The binder covers a patch of strand, helix and loop near the C-terminal end of its target, a leucine-rich repeat domain-containing protein from Lachnospiraceae. This surface mixes charged side chains, mostly basic, with aromatic and aliphatic ones.

The target sequence, which may be a single domain of the protein, is: MSDQLNEIGDRAFFGCGSLDLLIIPDSVTKIGQDAFTGTNKQFIIQCSFGSYAEEYARKNKIKYQLV

The binder is a nanobody (VHH) with the starting sequence: QVQLQESGGGLVQAGGSLRLSCAASGNIRIIRTYGWYRQAPGKERELVASINDDGDTNYADSVKGRFTISRDNAKNTVYLQMNSLKPEDTAVYYCAASRVYFYPITEDDRGLFPYWGQGTQVTVSS

Predicted starting complex, target first:
């Protein structure tokens, strides 16, 4: 079954030092605690203008790029 | 598209001050970081200062305490106040903009700036 991603769980990418990029679609409206803690310094979220992911990344001081 | 136009460059004596302006126009709602870069003759373009959408700033070590980046959201203009200028500050200064929110920016991030102004010359005489 293929459904749209609607949330990213607590610590989902915790400590993922090899993760350079994640595209977070507009369907995501919840991102858990520490989801991206410990990712590498080049890690970047790609997201849409005005999306939940943008607001989350900005508030959590995570590098992100609007697409 | 995003367009950037620098102004405020010129000739100044060492110890003097200049204020550069960068007027942004076009689809600017997608911009999350502005930066000032400079390129001296024979050198690579280097980061001088940056300011993100939250107002967080970053400065090159060579300009800390002398230069201040700021922005006026109502006028869509970014400024670089340059005090205590030295001859080694002589360069073409470029305004740059990115869709990337940086916290913080590094020299390796120059490639993430797709929008650049044409540059403004700053010449500091001894």

Every structure and binding outcome described here is computed, and none comes from measurement. Residues are numbered sequentially along each chain, without an antibody numbering scheme. Each design is made from the running best, initially the starting nanobody, and compared with it.

## Design 1: positions 32 and 99

The first design is p.Arg32Val + p.Arg99Tyr. In the binder's CDR1 loop, Arg32 lies against target Phe49, Tyr64 and Leu66, forms a salt bridge with Glu54 and hydrogen-bonds to Tyr64. In CDR3, Arg99 hydrogen-bonds to the backbone of target Leu66. With these replacements, the binder likely ranks below the running best. No reliable pose emerges, and the loss of either arginine's polar contacts could be responsible.

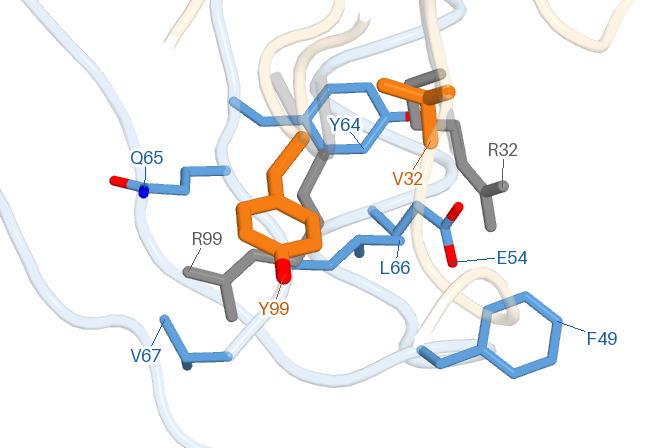
Replacements p.Arg32Val + p.Arg99Tyr, with old side chains gray, new ones orange, and target residues including Phe49, Glu54, Tyr64 and Leu66 blue. Each close-up shows one of several predicted models, with close polar atoms joined by dashes; the discussion ignores those that don't recur across predictions.

## Design 2: positions 54 and 99

In p.Asp54Lys + p.Arg99Tyr, the arginine bonded to target Leu66 is replaced along with CDR2 Asp54, which forms salt bridges with target Arg58 and Lys61. Modelled binding drops sharply. The binder cannot be placed with confidence, but a lysine facing two basic residues plausibly turns attraction into repulsion.

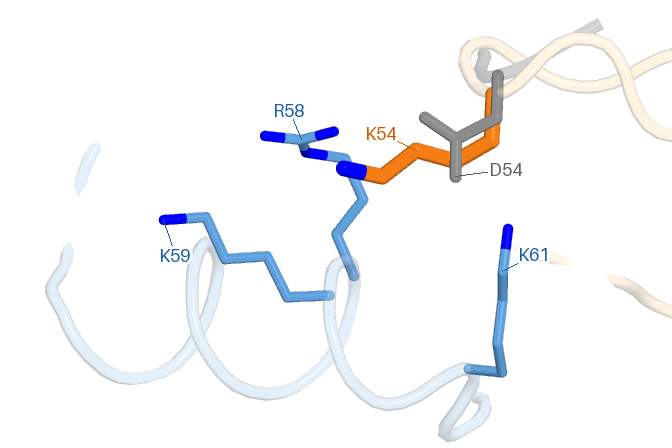
Replacement p.Asp54Lys, laid onto the earlier design's pose, with target Arg58, Lys59 and Lys61.

## Design 3: positions 29 and 102

The pair p.Arg29Trp + p.Phe102Trp alters CDR1 Arg29, which rests on target Phe49, and CDR3 Phe102, which rests on target Lys63. The change seems to hurt predicted binding. The pose is uncertain; either tryptophan may be too bulky, and their effects cannot be separated.

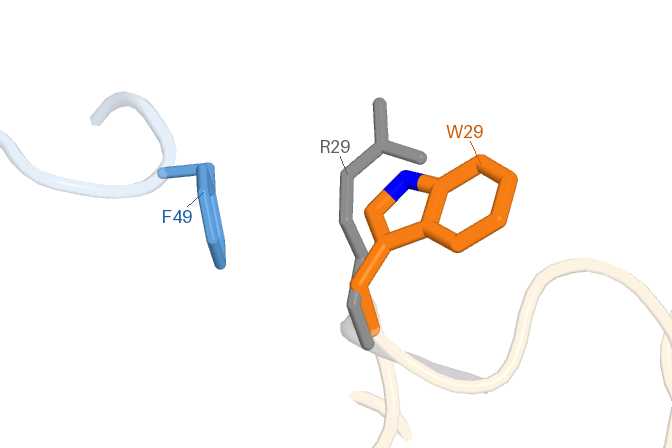
Replacement p.Arg29Trp beside target Phe49.

## Design 4: position 54

Here p.Asp54Asn puts an amide in place of the carboxylate that pairs with target Arg58 and Lys61. With it, the binder is predicted to rank below the running best. No dependable pose results. Since asparagine nearly preserves the shape of aspartate, the negative charge is probably what matters, consistent with Design 2.

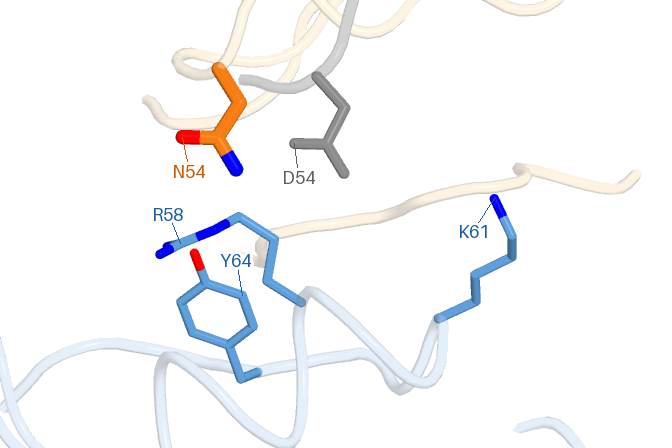
Replacement p.Asp54Asn with target Arg58, Lys61 and Tyr64.

## Design 5: positions 32 and 109

The design p.Arg32Gly + p.Asp109Ser changes the arginine that touches target Phe49, Glu54, Tyr64 and Leu66, and the CDR3 aspartate paired with target Lys63. Binding falls, according to the model. The new contacts are unresolved. Losing the well-connected arginine is a plausible cause, though neither replacement is tested alone.

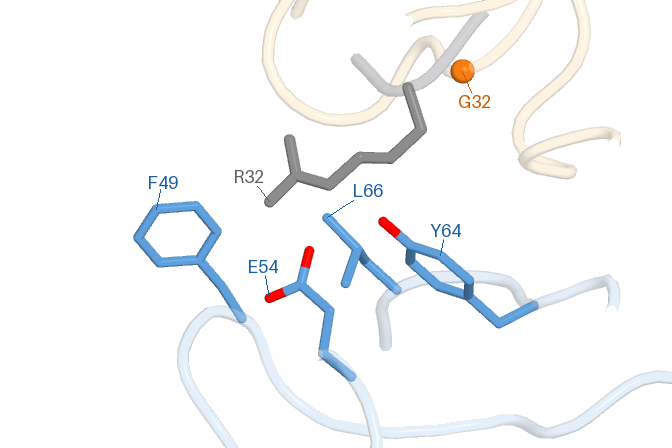
Replacement p.Arg32Gly with target Phe49, Glu54, Tyr64 and Leu66.

## Design 6: position 101

The replacement p.Tyr101Asp affects a CDR3 tyrosine that sits against target Arg58, Lys61 and Tyr64 and shares a backbone hydrogen bond with Tyr64. It appears to hurt predicted binding severely. No trustworthy pose remains. An acid might seem suited to these basic neighbours, but it probably cannot substitute for the ring's broad packing surface.

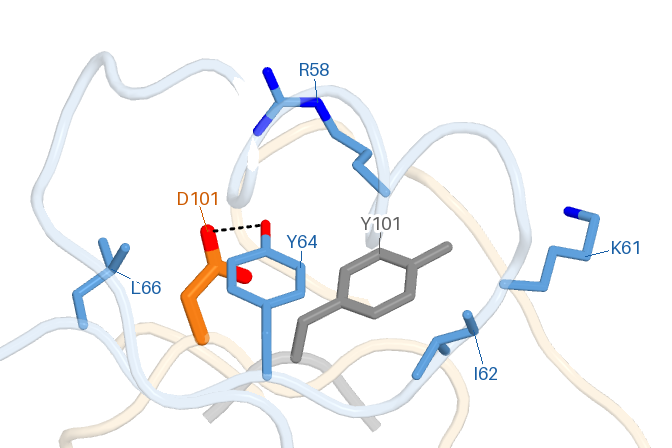
Replacement p.Tyr101Asp with target Arg58, Lys61 and Tyr64.

## Design 7: positions 100 and 103

Both replacements in p.Val100Leu + p.Tyr103Ser lie in CDR3, where Val100 contacts target Ile44, Lys63 and Gln65, and Tyr103 contacts target Lys61. With them, the binder is expected to rank far below the running best. Its placement is uncertain. Leucine may crowd the target strand, or serine may give up useful packing.

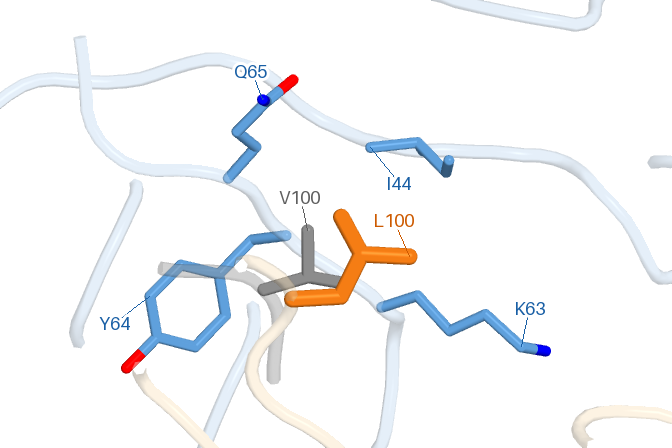
Replacement p.Val100Leu with target Ile44, Lys63, Tyr64 and Gln65.

## Design 8: position 100

In p.Val100Thr, a hydroxyl replaces one methyl group of the valine that touches target Ile44, Lys63 and Gln65. Modelled binding rises greatly, and this design becomes the running best. Binder Thr100 no longer touches target Ile44, but stays against Lys63 and Gln65 and gains a hydrogen bond to Gln65. The likely advantage is a new polar contact made within the same small, β-branched shape.

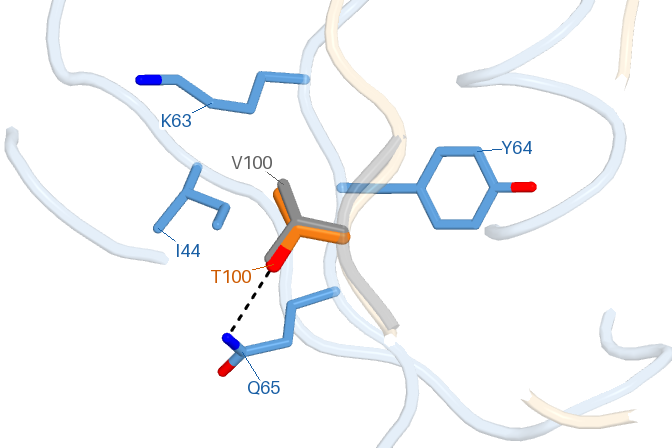
Replacement p.Val100Thr with target Ile44, Lys63, Tyr64 and Gln65.

## Design 9: positions 29 and 100

The pair p.Arg29Phe + p.Thr100Leu changes the arginine lying on target Phe49 and the threonine engaging target Lys63 and Gln65. It seems to harm predicted binding greatly. No pose is convincing. Leucine lacks the hydroxyl and branches farther from the backbone, and its presence in Design 7 adds suspicion, although it is never tested alone.

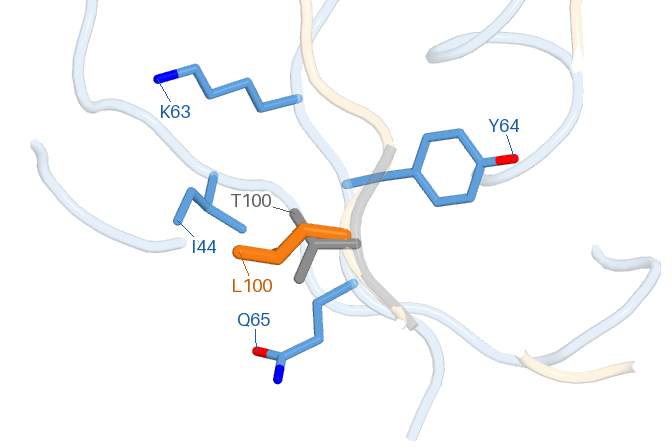
Replacement p.Thr100Leu with target Ile44, Lys63, Tyr64 and Gln65.

## Design 10: positions 101 and 109

Next is p.Tyr101Thr + p.Asp109Arg. In the running best, Tyr101 lies against target Arg58 and Tyr64, while Asp109 pairs with target Lys63. With both replaced, the binder likely ranks far below the running best.

Binder Thr101 keeps its backbone bond and packing with target Tyr64 but misses Arg58, and binder Arg109 finds no stable partner. Elsewhere, binder Thr100 loses contact with target Lys63, while binder Tyr103 gains contact with target Ile62. The missing ring, the reversed charge or both may explain the result.

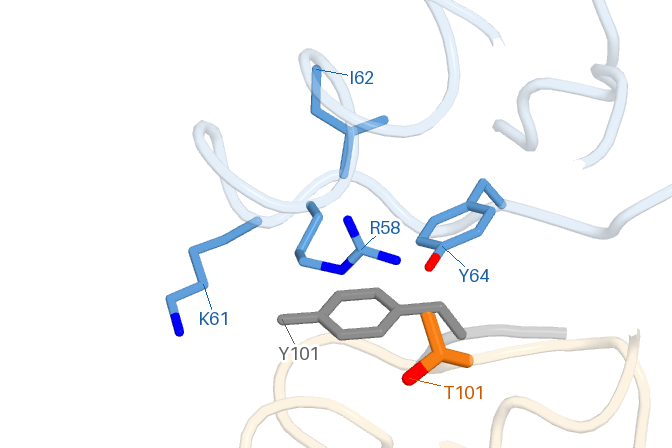
Replacement p.Tyr101Thr with target Arg58, Lys61, Ile62 and Tyr64.

## Design 11: position 99

The single replacement p.Arg99Leu alters the arginine whose main chain and side chain hydrogen-bond to the backbone of target Leu66. Computed binding drops steeply. The model settles on no reliable pose. A leucine side chain cannot donate a hydrogen bond, which suggests that backbone pairing alone is insufficient here.

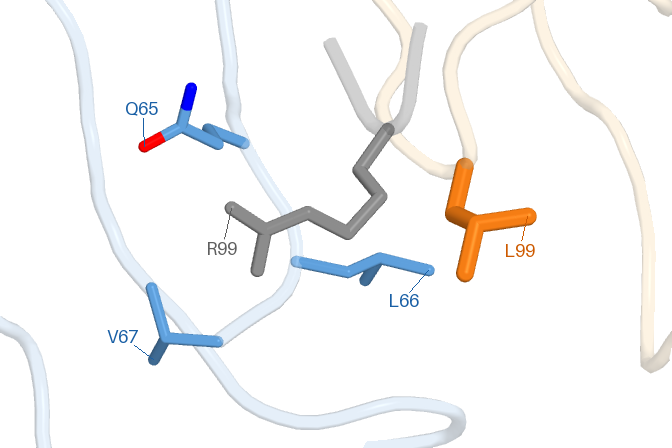
Replacement p.Arg99Leu, laid onto the earlier design's pose, with target Gln65, Leu66 and Val67.

## Design 12: positions 53 and 105

The design p.Asp53Ile + p.Ile105Pro replaces a CDR2 aspartate that forms a salt bridge with target Arg58 in the running best, and a CDR3 isoleucine with no persistent target contact. The pair seems to help predicted binding, and both replacements are carried forward.

Binder Ile53 lies against target Arg58, while binder Pro105 makes no lasting contact. A like-charge approach between binder Arg32 and target Arg58 disappears, as does the salt bridge from binder Asp109 to target Lys63. Nonpolar packing, reduced repulsion or a stiffer CDR3 could each contribute, so neither replacement can take sole credit.

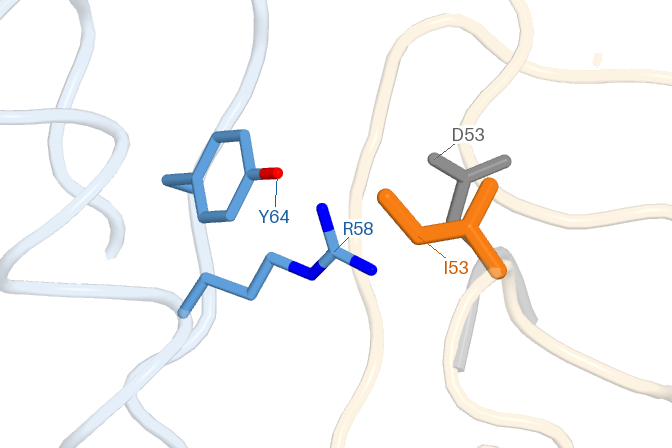
Replacement p.Asp53Ile with target Arg58 and Tyr64.

## Design 13: position 108

The replacement p.Asp108Glu lengthens a CDR3 acid that has no consistent partner on the target. With it, the binder likely ranks alongside the running best, which is retained. Binder Glu108 also lacks a partner. Its neighbour Asp109 regains the salt bridge to target Lys63, apparently to little effect.

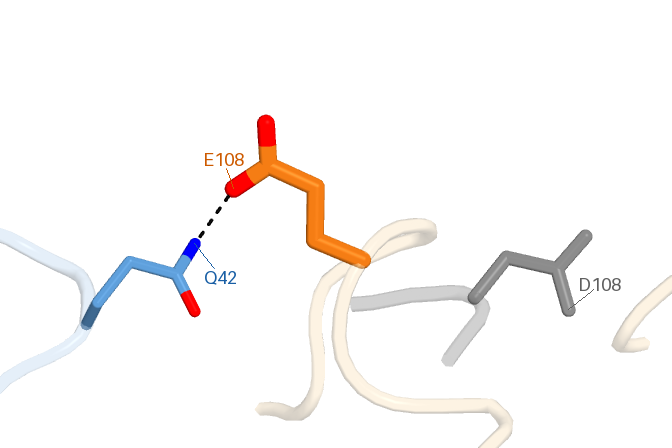
Replacement p.Asp108Glu with target Gln42, the old binder laid onto the new pose.

## Design 14: positions 29 and 103

In p.Arg29Ile + p.Tyr103Gln, the outgoing residues touch target Phe49 and Lys61, respectively. Modelled binding holds about steady, and neither replacement is kept. Each new side chain meets the same partner as before, and binder Asp109 again pairs with target Lys63. These two packing contacts probably need neither the arginine's charge nor the tyrosine's ring.

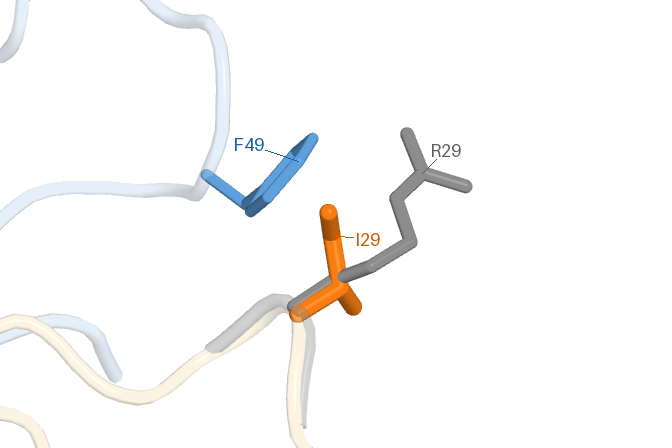
Replacement p.Arg29Ile beside target Phe49.

## Design 15: positions 99 and 103

The pair p.Arg99Gln + p.Tyr103Trp replaces the arginine bonded to target Leu66 and the tyrosine resting on target Lys61. It appears to weaken predicted binding.

Binder Gln99 touches target Leu66 and keeps the backbone pairing, but lacks the side-chain hydrogen bond. Binder Trp103 has no stable contact, and target Lys63 loses binder Thr100 while regaining Asp109. Glutamine may be too short, or tryptophan too large.

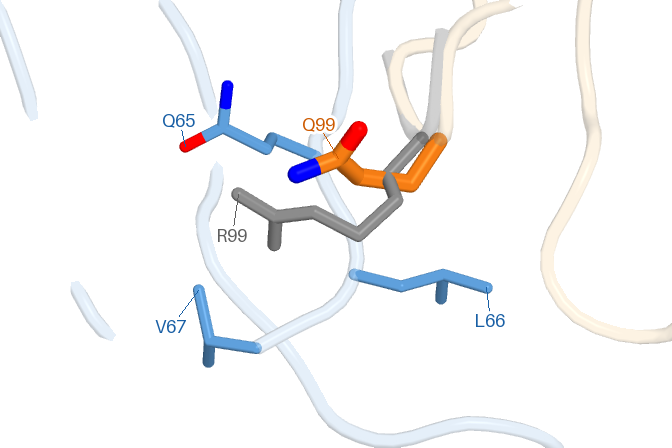
Replacement p.Arg99Gln with target Gln65, Leu66 and Val67.

## Design 16: positions 103 and 108

The design p.Tyr103Pro + p.Asp108Glu changes the tyrosine against target Lys61 and the aspartate with no regular target contact. Binding rises in the model, and both replacements are kept. Binder Pro103 nestles against target Lys61, Ile62 and Lys63, whereas binder Glu108 stays unengaged. Because p.Asp108Glu alone makes little difference, proline probably supplies the gain, by fitting the target loop and perhaps restraining CDR3.

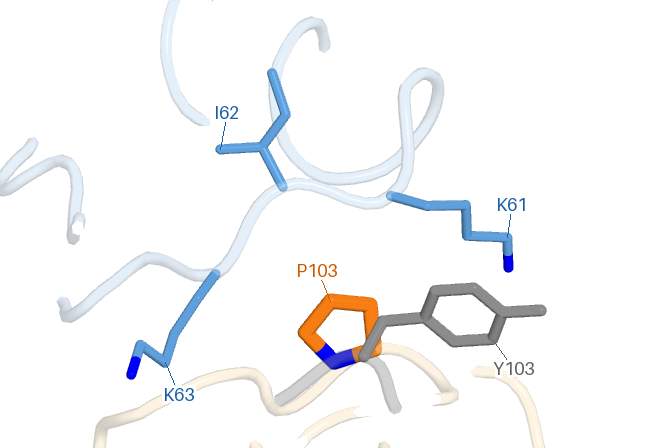
Replacement p.Tyr103Pro with target Lys61, Ile62 and Lys63.

## The overall best and what the predictions favor

Design 16 is the overall best and is predicted to bind far better than the starting nanobody. It carries p.Asp53Ile + p.Val100Thr + p.Tyr103Pro + p.Ile105Pro + p.Asp108Glu.

Its sequence is: QVQLQESGGGLVQAGGSLRLSCAASGNIRIIRTYGWYRQAPGKERELVASINIDGDTNYADSVKGRFTISRDNAKNTVYLQMNSLKPEDTAVYYCAASRTYFPPPTEEDRGLFPYWGQGTQVTVSS

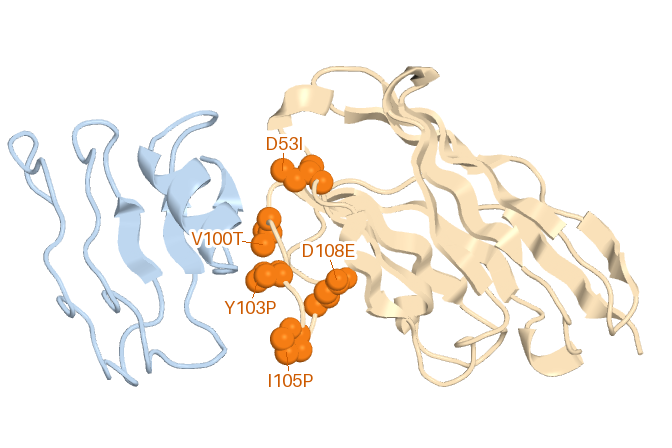
The whole final complex, with the target pale blue, the binder pale orange and side chains that differ from the start as orange spheres.

The predictions favor a CDR3 that pairs with the target strand, through backbone bonds from binder Arg99 to target Leu66 and from binder Tyr101 to target Tyr64. The preferred binder side chains are a long hydrogen-bond donor at 99, a small branched alcohol at 100 to reach target Gln65, an aromatic ring at 101 and, probably, proline at 103 against the target loop.

Around this core, target Arg58 and Lys61 call for an acid at binder position 54, while isoleucine at 53 is favored together with proline at 105. Binder Arg32 spans target Glu54 and the nearby aromatic residues and seems worth keeping, although it is replaced only in pairs. Binder Asp56 and Phe102 also contact the target, but their individual importance is untested. Position 29 appears to accept isoleucine, position 108 accepts either acid, and the Asp109 salt bridge looks dispensable.

The predictions disfavor removing the charge at binder position 54, placing leucine at 99 and exchanging the ring at 101 for a small polar side chain. On the weaker evidence of paired replacements, they also argue against leucine at 100, small residues at 32 and tryptophan at 29, 102 or 103.